# Reading a nanobody interface on a SnoaL-like protein

The target is a SnoaL-like domain-containing protein from Pseudomonadota. The site is built mostly from helices, with neighbouring strands and loops, and it mixes aliphatic and aromatic side chains with charged ones.

Target sequence: MNNAKQLLFAYLESIRDPRAAGALFADDGVLELPYLKSLGIDGRAQGPKAIEGFIASLLAKVPDFAFRNVRLLIETPEQVFAEYEVEALVPSTGKIYRQLYAGRLVARDGKILLLREALDTMAAAHAFSTAQPN

Starting nanobody: EVQLVESGGGVVQPGGSLRLSCAASGFTFSSYDMSWVRQAPGKGPEWVSSIIADDGRTLYADSVKGRFTISRDNSKNTLYLQMNSLRPEDTALYYCAKMPKIYPGIPYSSQGTLVTVSS

Predicted structure:
């Protein structure tokens, strides 16, 4: 049975396989990026199938999206807090998306119950925007 | 105000076909990626398909590949889902969704259209 640390690494390593990444979540498990709300975005997906769709959509916009430089900062068997980075081209804007994520993962019964990520919303707005915000 | 209005749902036998439509207003339709999402009774939401504004690429969940086709008509501000070879497990409330330009999300703000596949 995977603990929180093992689940985080499995999620980060499988990010380019949306179905595999989504399958790590419990049926009621949630992936959320609450700070995207300041950009008018509901960054929440519940359940493996919704999470698969969220990740597939991200990869469509950022084909080389992959996590690197994972730093596990706080760890218990049930929760982990980590930082991890992305650096990848956004083809539609021609810009490089550079991001440092902070993620808190809560495990339950060998599945992800919650992965809650903080990110720099200005970095996201810059990389994905062509200067036409609507 | 962003508005998305789905239509075309109904009752159909297994193996049948339906075409769903989503009429969009309140935003520059041609500039946004669009998606179809479904939710069966007692189940969580399931992403079905997306179409990318930049180049028209289409994406499908494995459960519908080869049977469903997403398309759009930017001159009519309308998104479509052609559903062929329908199965009982396709029974669900179907929603369209406007995808944000900056990082993806899956909003569930519309009324949806009900598709029932039964003999």
């Amino acid at each position: 049975m995977n603990n929180a640390k093992q689940l985080l690494f499995a999620y980060l390593e499988s990010i380019r396989d949306p179905r595999a990444a989504g399958a790590l979540f419990a049926d009621d498990g949630v992936l959320e990026l609450p700070y995207l709300k300041s950009l008018g975005i509901d960054g929440r997906a519940q359940g493996p199938k919704a999470i698969e769709g969220f990740i597939a959509s991200l990869l469509a916009k950022v084909p080389d999206f992959a996590f690197r430089n994972v730093r596990l900062l706080i760890e218990t068997p049930e929760q982990v807090f980590a930082e991890y980075e992305v650096e990848a081209l956004v083809p539609s804007t021609g810009k490089i998306y550079r991001q440092l994520y902070a993620g808190r993962l809560v495990a339950r019964d060998g599945k992800i119950l919650l992965l809650r990520e903080a990110l720099d919303t200005m970095a996201a707005a810059h990389a994905f925007s062509t200067a036409q915000p609507n | 105000e962003v508005q998305l209005v789905e239509s075309g749902g109904g009752v159909v036998q297994p193996g049948g076909s339906l075409r769903l439509s989503c009429a969009a207003s309140g935003f520059t339709f041609s500039s946004y990626d669009m998606s179809w999402v479904r939710q069966a009774p007692g189940k969580g939401p399931e992403w079905v398909s997306s179409i990318i504004a930049d180049d028209g690429r289409t994406l499908y969940a494995d459960s519908v590949k080869g049977r469903f086709t997403i398309s759009r008509d930017n001159s009519k501000n309308t998104l479509y889902l052609q559903m062929n070879s329908l199965r009982p497990e396709d029974t669900a409330l179907y929603y369209c969704a406007k995808m944000p330009k900056i990082y993806p999300g899956i909003p569930y703000s519309s009324q949806g259209t009900l598709v029932t596949v039964s003999s």

Residues are numbered sequentially along each chain, without an antibody numbering scheme. All structures and binding effects here are inferred by computation, not observed in experiments.

At the start, the binder's third hypervariable loop meets the target through Pro100, Ile102, Tyr103, Pro104 and Ile106. Binder Glu46, Trp47, Ile52 and Arg57 lie along the target helix spanning Lys49 to Lys61, while binder Asp33 and Asp62 form salt bridges with target Lys61 and Arg19, respectively. This design is the first running best, and each mutant is made from, and compared with, the running best of the moment.

## 1. Pro104→Asn

What happens when a small polar amide replaces this loop proline?

Prediction: Pro104→Asn is strongly deleterious, and the starting design stays. Binder Pro104 rests against target Ser57 and Leu58, whereas the mutant cannot be placed reliably on the target. Asparagine probably gives up both nonpolar contact and the backbone restraint of the ring.

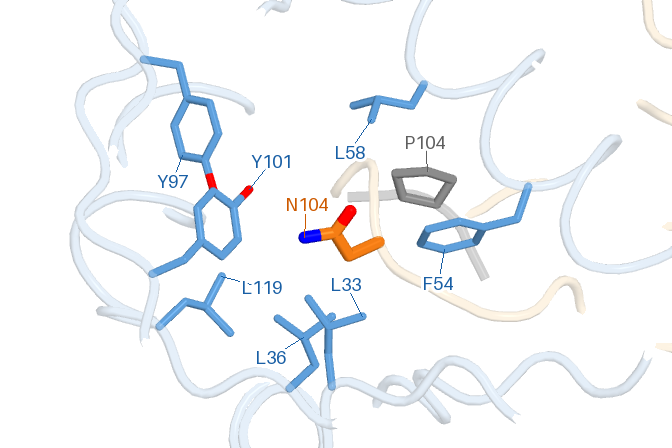
Pro104→Asn, with the old side chain in gray, the new one in orange, and target residues including Phe54 and Leu58 in blue. The close-ups each come from a single predicted structure, whose polar contacts are dashed; the text goes by what most predictions agree on, which may be fewer bonds.

## 2. Pro104→Glu

How does a longer, negatively charged side chain fare in the same place?

Prediction: Pro104→Glu is expected to bind far more weakly, so proline remains. No dependable binding arrangement emerges. A carboxylate may be costly to bury beside target Leu58, although the loss of proline could by itself account for both this result and the previous one.

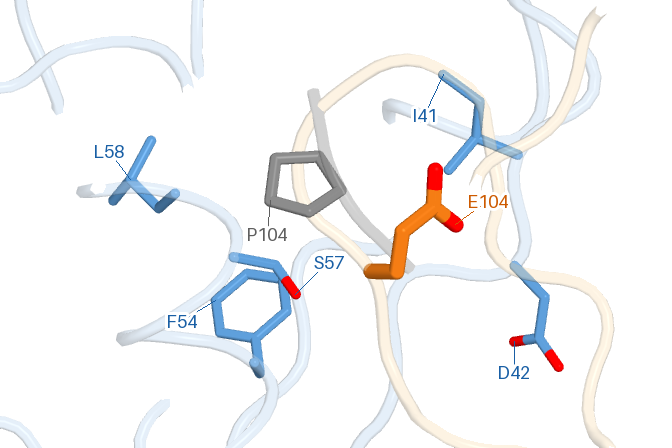
Pro104→Glu with target Ile41, Asp42, Phe54, Ser57 and Leu58.

## 3. Ile102→Leu

Does it matter where a hydrophobic side chain branches?

Prediction: Ile102→Leu is strongly beneficial and becomes the running best. Isoleucine touches target Ile41, Ala124, Ala125 and Phe128, while leucine leans on target Leu39 instead. Elsewhere, binder Trp47 gains a backbone-to-backbone hydrogen bond with target Lys49, and binder Asp33 adds packing against target Lys61. Binder Tyr103 stops packing against target Tyr97 and Tyr101, and binder Pro104 leaves target Ser57.

These exchanges do not readily explain so large a gain. Moving the branch away from the backbone may let the whole nanobody settle more comfortably.

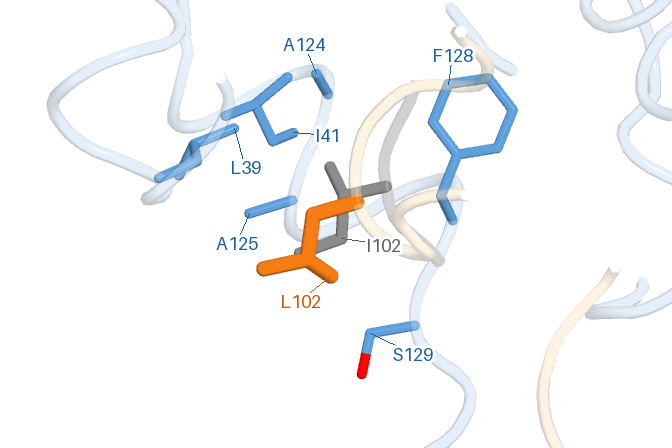
Ile102→Leu with target Leu39, Ile41, Ala124, Ala125 and Phe128.

## 4. Asp33→Thr

What follows from exchanging this carboxylate for a neutral hydroxyl?

Prediction: With Asp33→Thr, computed affinity is much lower, and the edit is dropped. Binder Asp33 both presses against target Lys61 and pairs with its charge. Threonine cannot form that salt bridge, a likely reason why the mutant finds no convincing fit.

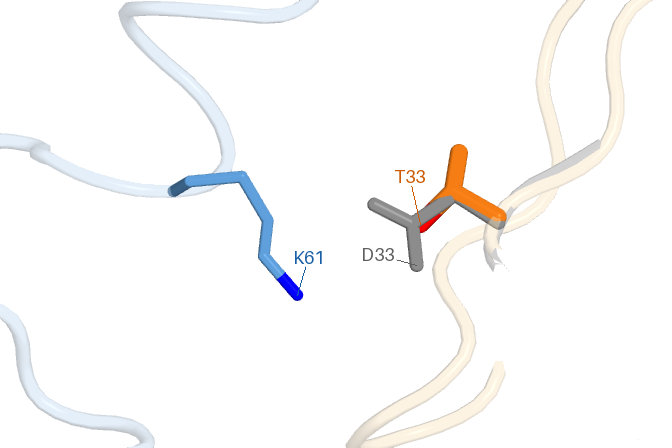
Asp33→Thr laid onto the earlier design's pose, with target Lys61.

## 5. Gly105→Pro

How does the loop respond when a flexible residue becomes a rigid one?

Prediction: Gly105→Pro is highly deleterious, so the running best is unchanged. Binder Gly105 only grazes target Phe54 and Ser57, leaving little direct contact to lose, yet the mutant's placement is uncertain. A second proline directly after binder Pro104 may force an unsuitable loop shape.

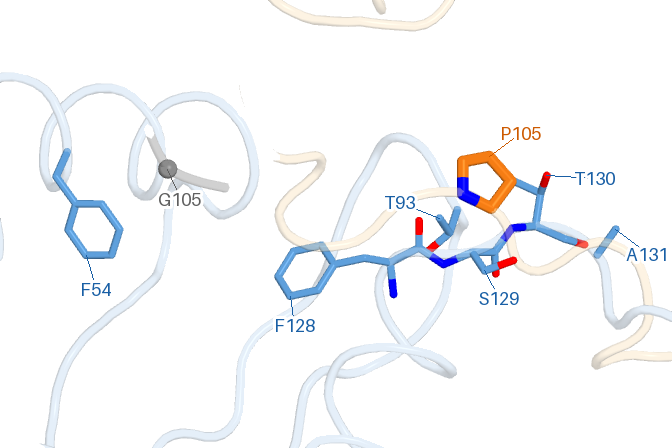
Gly105→Pro superimposed on the earlier design's pose, with target residues including Phe54, Phe128 and Ser129.

## 6. Pro104→Met

What does a flexible, nonpolar side chain do at position 104?

Prediction: Modelled binding is far weaker with Pro104→Met, and proline is retained. In the running best, the ring contacts target Leu58, Lys61 and Phe128, but methionine yields no trustworthy complex. Hydrophobic character alone seems insufficient, which points to proline's compact shape or its hold on the backbone.

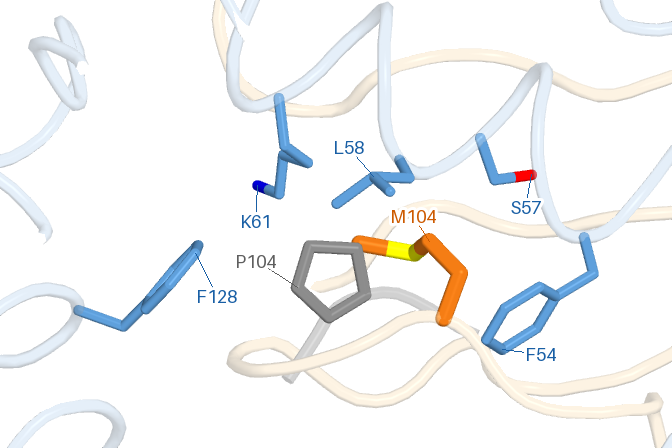
Pro104→Met with target Phe54, Ser57, Leu58, Lys61 and Phe128.

## 7. Tyr103→Arg

Arginine and tyrosine can both donate hydrogen bonds, so how do they compare here?

Prediction: Tyr103→Arg is severely deleterious and is set aside. Binder Tyr103 nestles among target Leu33, Leu36, Phe54 and Leu119 and hydrogen-bonds to target Tyr101. The mutant has no well-defined position, plausibly because this greasy pocket offers little to compensate a buried positive charge.

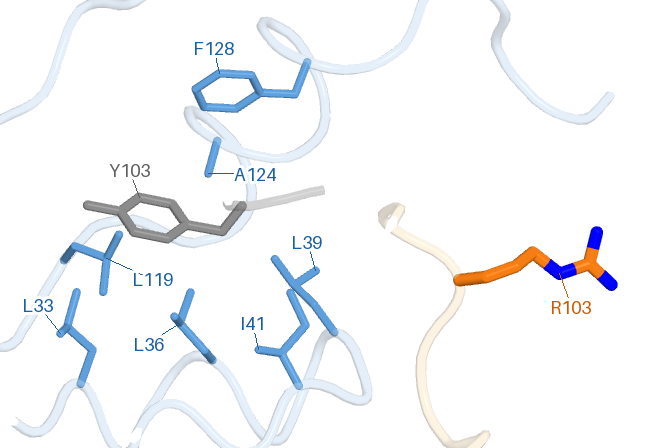
Tyr103→Arg laid onto the earlier design's pose, with target residues including Leu33, Leu36, Leu119 and Phe128.

## 8. Lys101→Phe

What is the effect of replacing the loop's lysine with an aromatic ring?

Prediction: Lys101→Phe is expected to bind much more weakly, so lysine stays. Binder Lys101 merely brushes target Phe128, and the mutant gives no reliable complex in which to look for ring stacking. The contacts do not explain this loss.

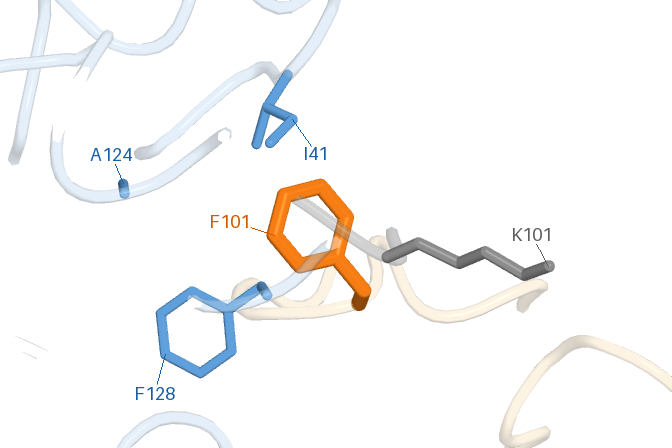
Lys101→Phe overlaid on the earlier design's pose, with target Ile41, Ala124 and Phe128.

## 9. Leu102→Thr

How does a smaller, more polar residue compare with leucine?

Prediction: Computed affinity falls sharply with Leu102→Thr, and leucine is carried forward. Threonine still reaches target Leu39. Binder Asp54 even gains contact with target Ser92, as does binder Tyr103 with target Ala124 and Phe128, but the backbone hydrogen bond between binder Trp47 and target Lys49 disappears.

Threonine and isoleucine both branch at the beta carbon, and both designs lack that bond. This suggests that branching close to the backbone changes how the binder sits.

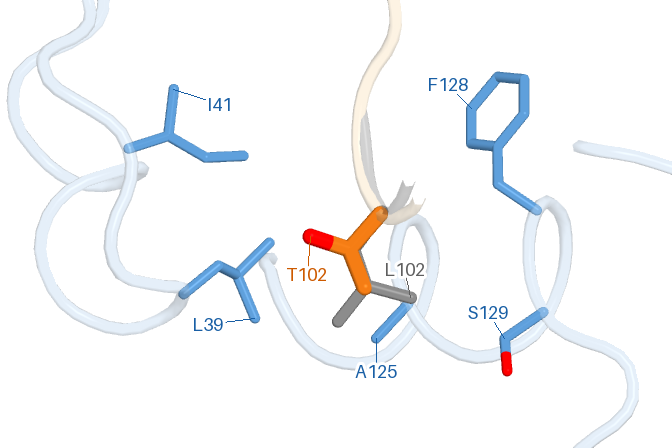
Leu102→Thr with target Leu39, Ile41, Ala125, Phe128 and Ser129.

## 10. Gly105→Val

What happens when position 105 acquires a small, branched side chain?

Prediction: Gly105→Val is beneficial, making this mutant the running best. Where glycine hardly reaches the target, valine packs against target Ile41 and Phe54. Binder Leu59 now meets target Ala60, and binder Tyr103 adds target Ala124 and Phe128, although binder Ile106 loses target Phe54. Valine probably covers vacant hydrophobic surface without the backbone restriction that proline imposes.

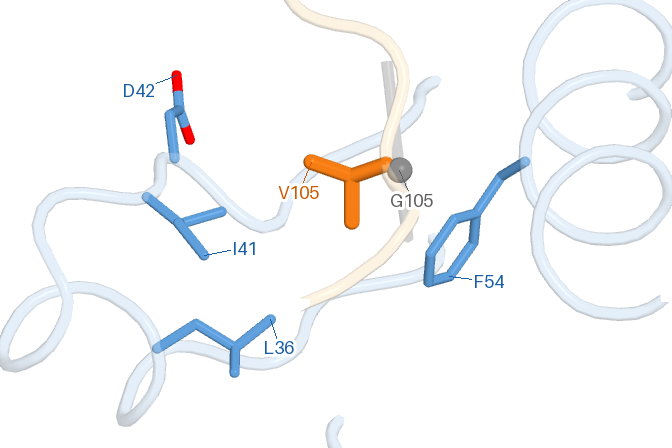
Gly105→Val with target Leu36, Ile41, Asp42 and Phe54.

## 11. Pro100→Gly

What does extra backbone freedom do earlier in the loop?

Prediction: Pro100→Gly is strongly deleterious and is not kept. Binder Pro100 lies against target Ile41, while the glycine mutant has no clear binding mode. Removing the ring takes away that contact surface and may also loosen the loop, and this mutant cannot separate the two effects.

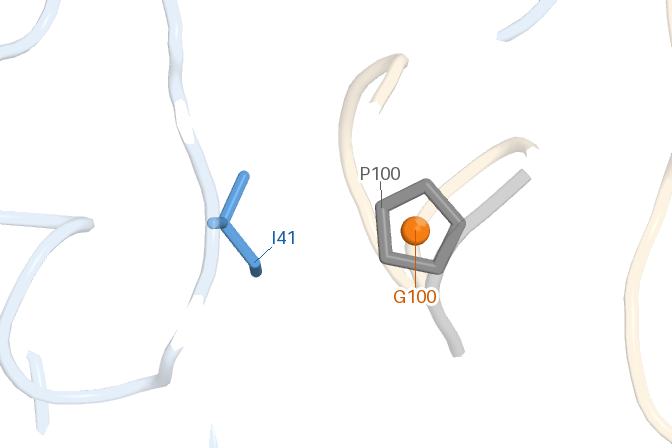
Pro100→Gly with target Ile41.

## 12. Tyr103→Phe

What changes if the aromatic ring stays and only its hydroxyl goes?

Prediction: Modelled affinity is far lower for Tyr103→Phe, so tyrosine remains. Its ring contacts target Leu33, Leu36, Phe54, Leu119, Ala124 and Phe128, and it hydrogen-bonds to target Tyr101. Phenylalanine could in principle pack similarly, yet the mutant cannot be positioned with confidence. The hydrogen bond therefore appears important, perhaps because it fixes the ring within the pocket.

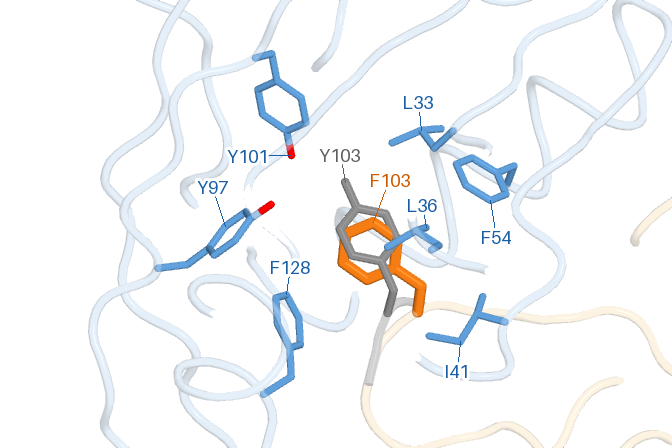
Tyr103→Phe with target residues including Leu33, Leu36, Phe54 and Tyr101.

## 13. Met99→Phe

How does a stiffer, bulkier hydrophobic residue behave near the loop's base?

Prediction: Met99→Phe is markedly deleterious, leaving the running best as it is. Binder Met99 makes only glancing contact with target Ser57, and the mutant's interface is unresolved. Direct contacts offer no explanation, though the ring might disturb the loop's own packing.

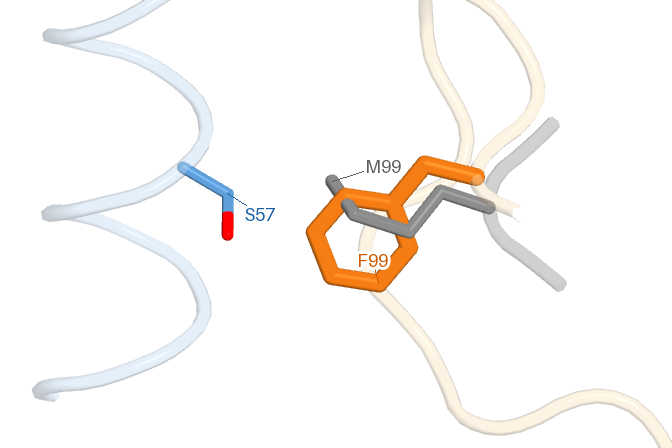
Met99→Phe with target Ser57.

## 14. Pro104→Tyr

What comes of trading proline's small ring for a large aromatic one?

Prediction: Pro104→Tyr is expected to bind far more weakly and is discarded. Proline now sits among target Ser57, Leu58, Lys61 and Phe128, whereas tyrosine produces no credible fit. Amide, acidic, flexible nonpolar and aromatic replacements all fare badly, so proline's geometry is probably what matters.

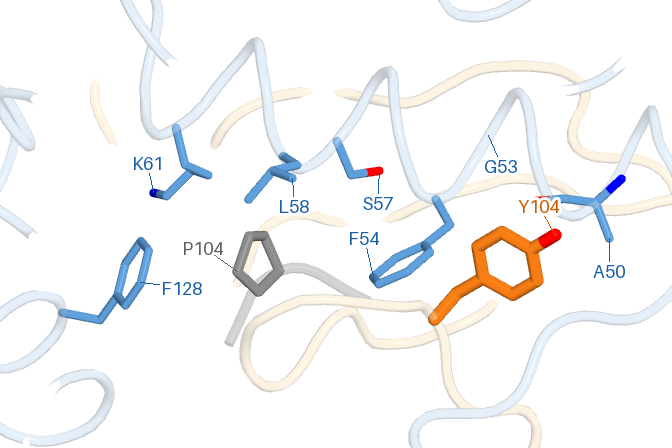
Pro104→Tyr laid onto the earlier design's pose, with target residues including Ser57, Leu58, Lys61 and Phe128.

## 15. Val105→Met

How does a longer, unbranched side chain compare with valine?

Prediction: Val105→Met is modelled to bind more tightly and becomes the running best. Methionine keeps target Ile41 and Phe54 and extends to target Leu33, Leu36, Gly43 and Arg44. Binder Leu59 loses target Ala60, and binder Pro104 loses target Lys61 and Phe128. Fuller coverage of the hydrophobic patch apparently outweighs those losses.

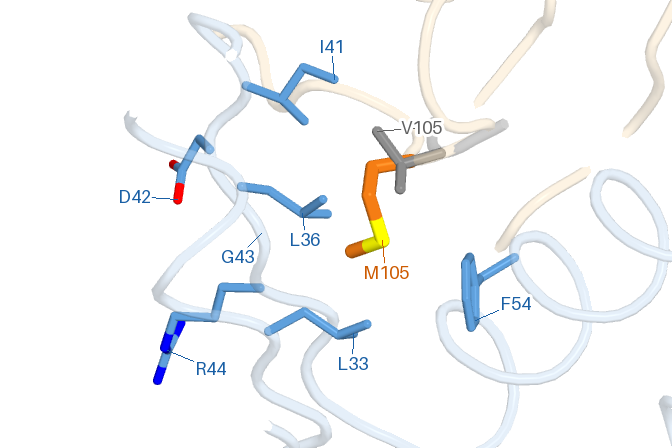
Val105→Met with target Leu33, Leu36, Ile41, Gly43, Arg44 and Phe54.

## What the target wants from a binder

The best design overall carries Ile102→Leu + Gly105→Met, and its predicted affinity is much higher than that of the start.

Final nanobody: EVQLVESGGGVVQPGGSLRLSCAASGFTFSSYDMSWVRQAPGKGPEWVSSIIADDGRTLYADSVKGRFTISRDNSKNTLYLQMNSLRPEDTALYYCAKMPKLYPMIPYSSQGTLVTVSS

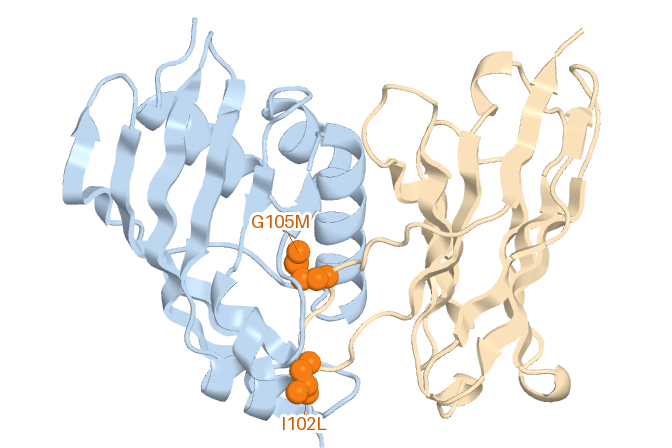
The whole final complex, with the target in pale blue, the binder in pale orange, and side chains that differ from the start as orange spheres.

The predictions favor a precisely shaped, largely hydrophobic loop. Its centre is binder Tyr103, whose ring occupies the pocket around target Leu33, Leu36, Phe54 and Leu119 while it hydrogen-bonds to target Tyr101. Binder position 102 does best with leucine, beside target Leu39. Position 105 prefers a nonpolar side chain with reach, methionine ahead of valine and valine ahead of glycine. Prolines at binder positions 100 and 104 supply contact and probably hold the loop's shape.

Around this core, the modelled interface pairs binder Asp33 and Asp54 with target Lys61, binder Glu46 with target Lys49, and binder Asp62 with target Arg19. Binder Pro45 and Trp47 add backbone hydrogen bonds to target Ala50 and Lys49. Of these binder positions only 33 is tested, and there aspartate is strongly preferred to threonine.

The predictions argue against replacing either loop proline, adding one at 105, using a beta-branched residue at 102, and putting a positive charge or a ring without its hydroxyl at 103. They also disfavor phenylalanine at binder positions 99 and 101, so a residue that scarcely meets the target is not necessarily free to change.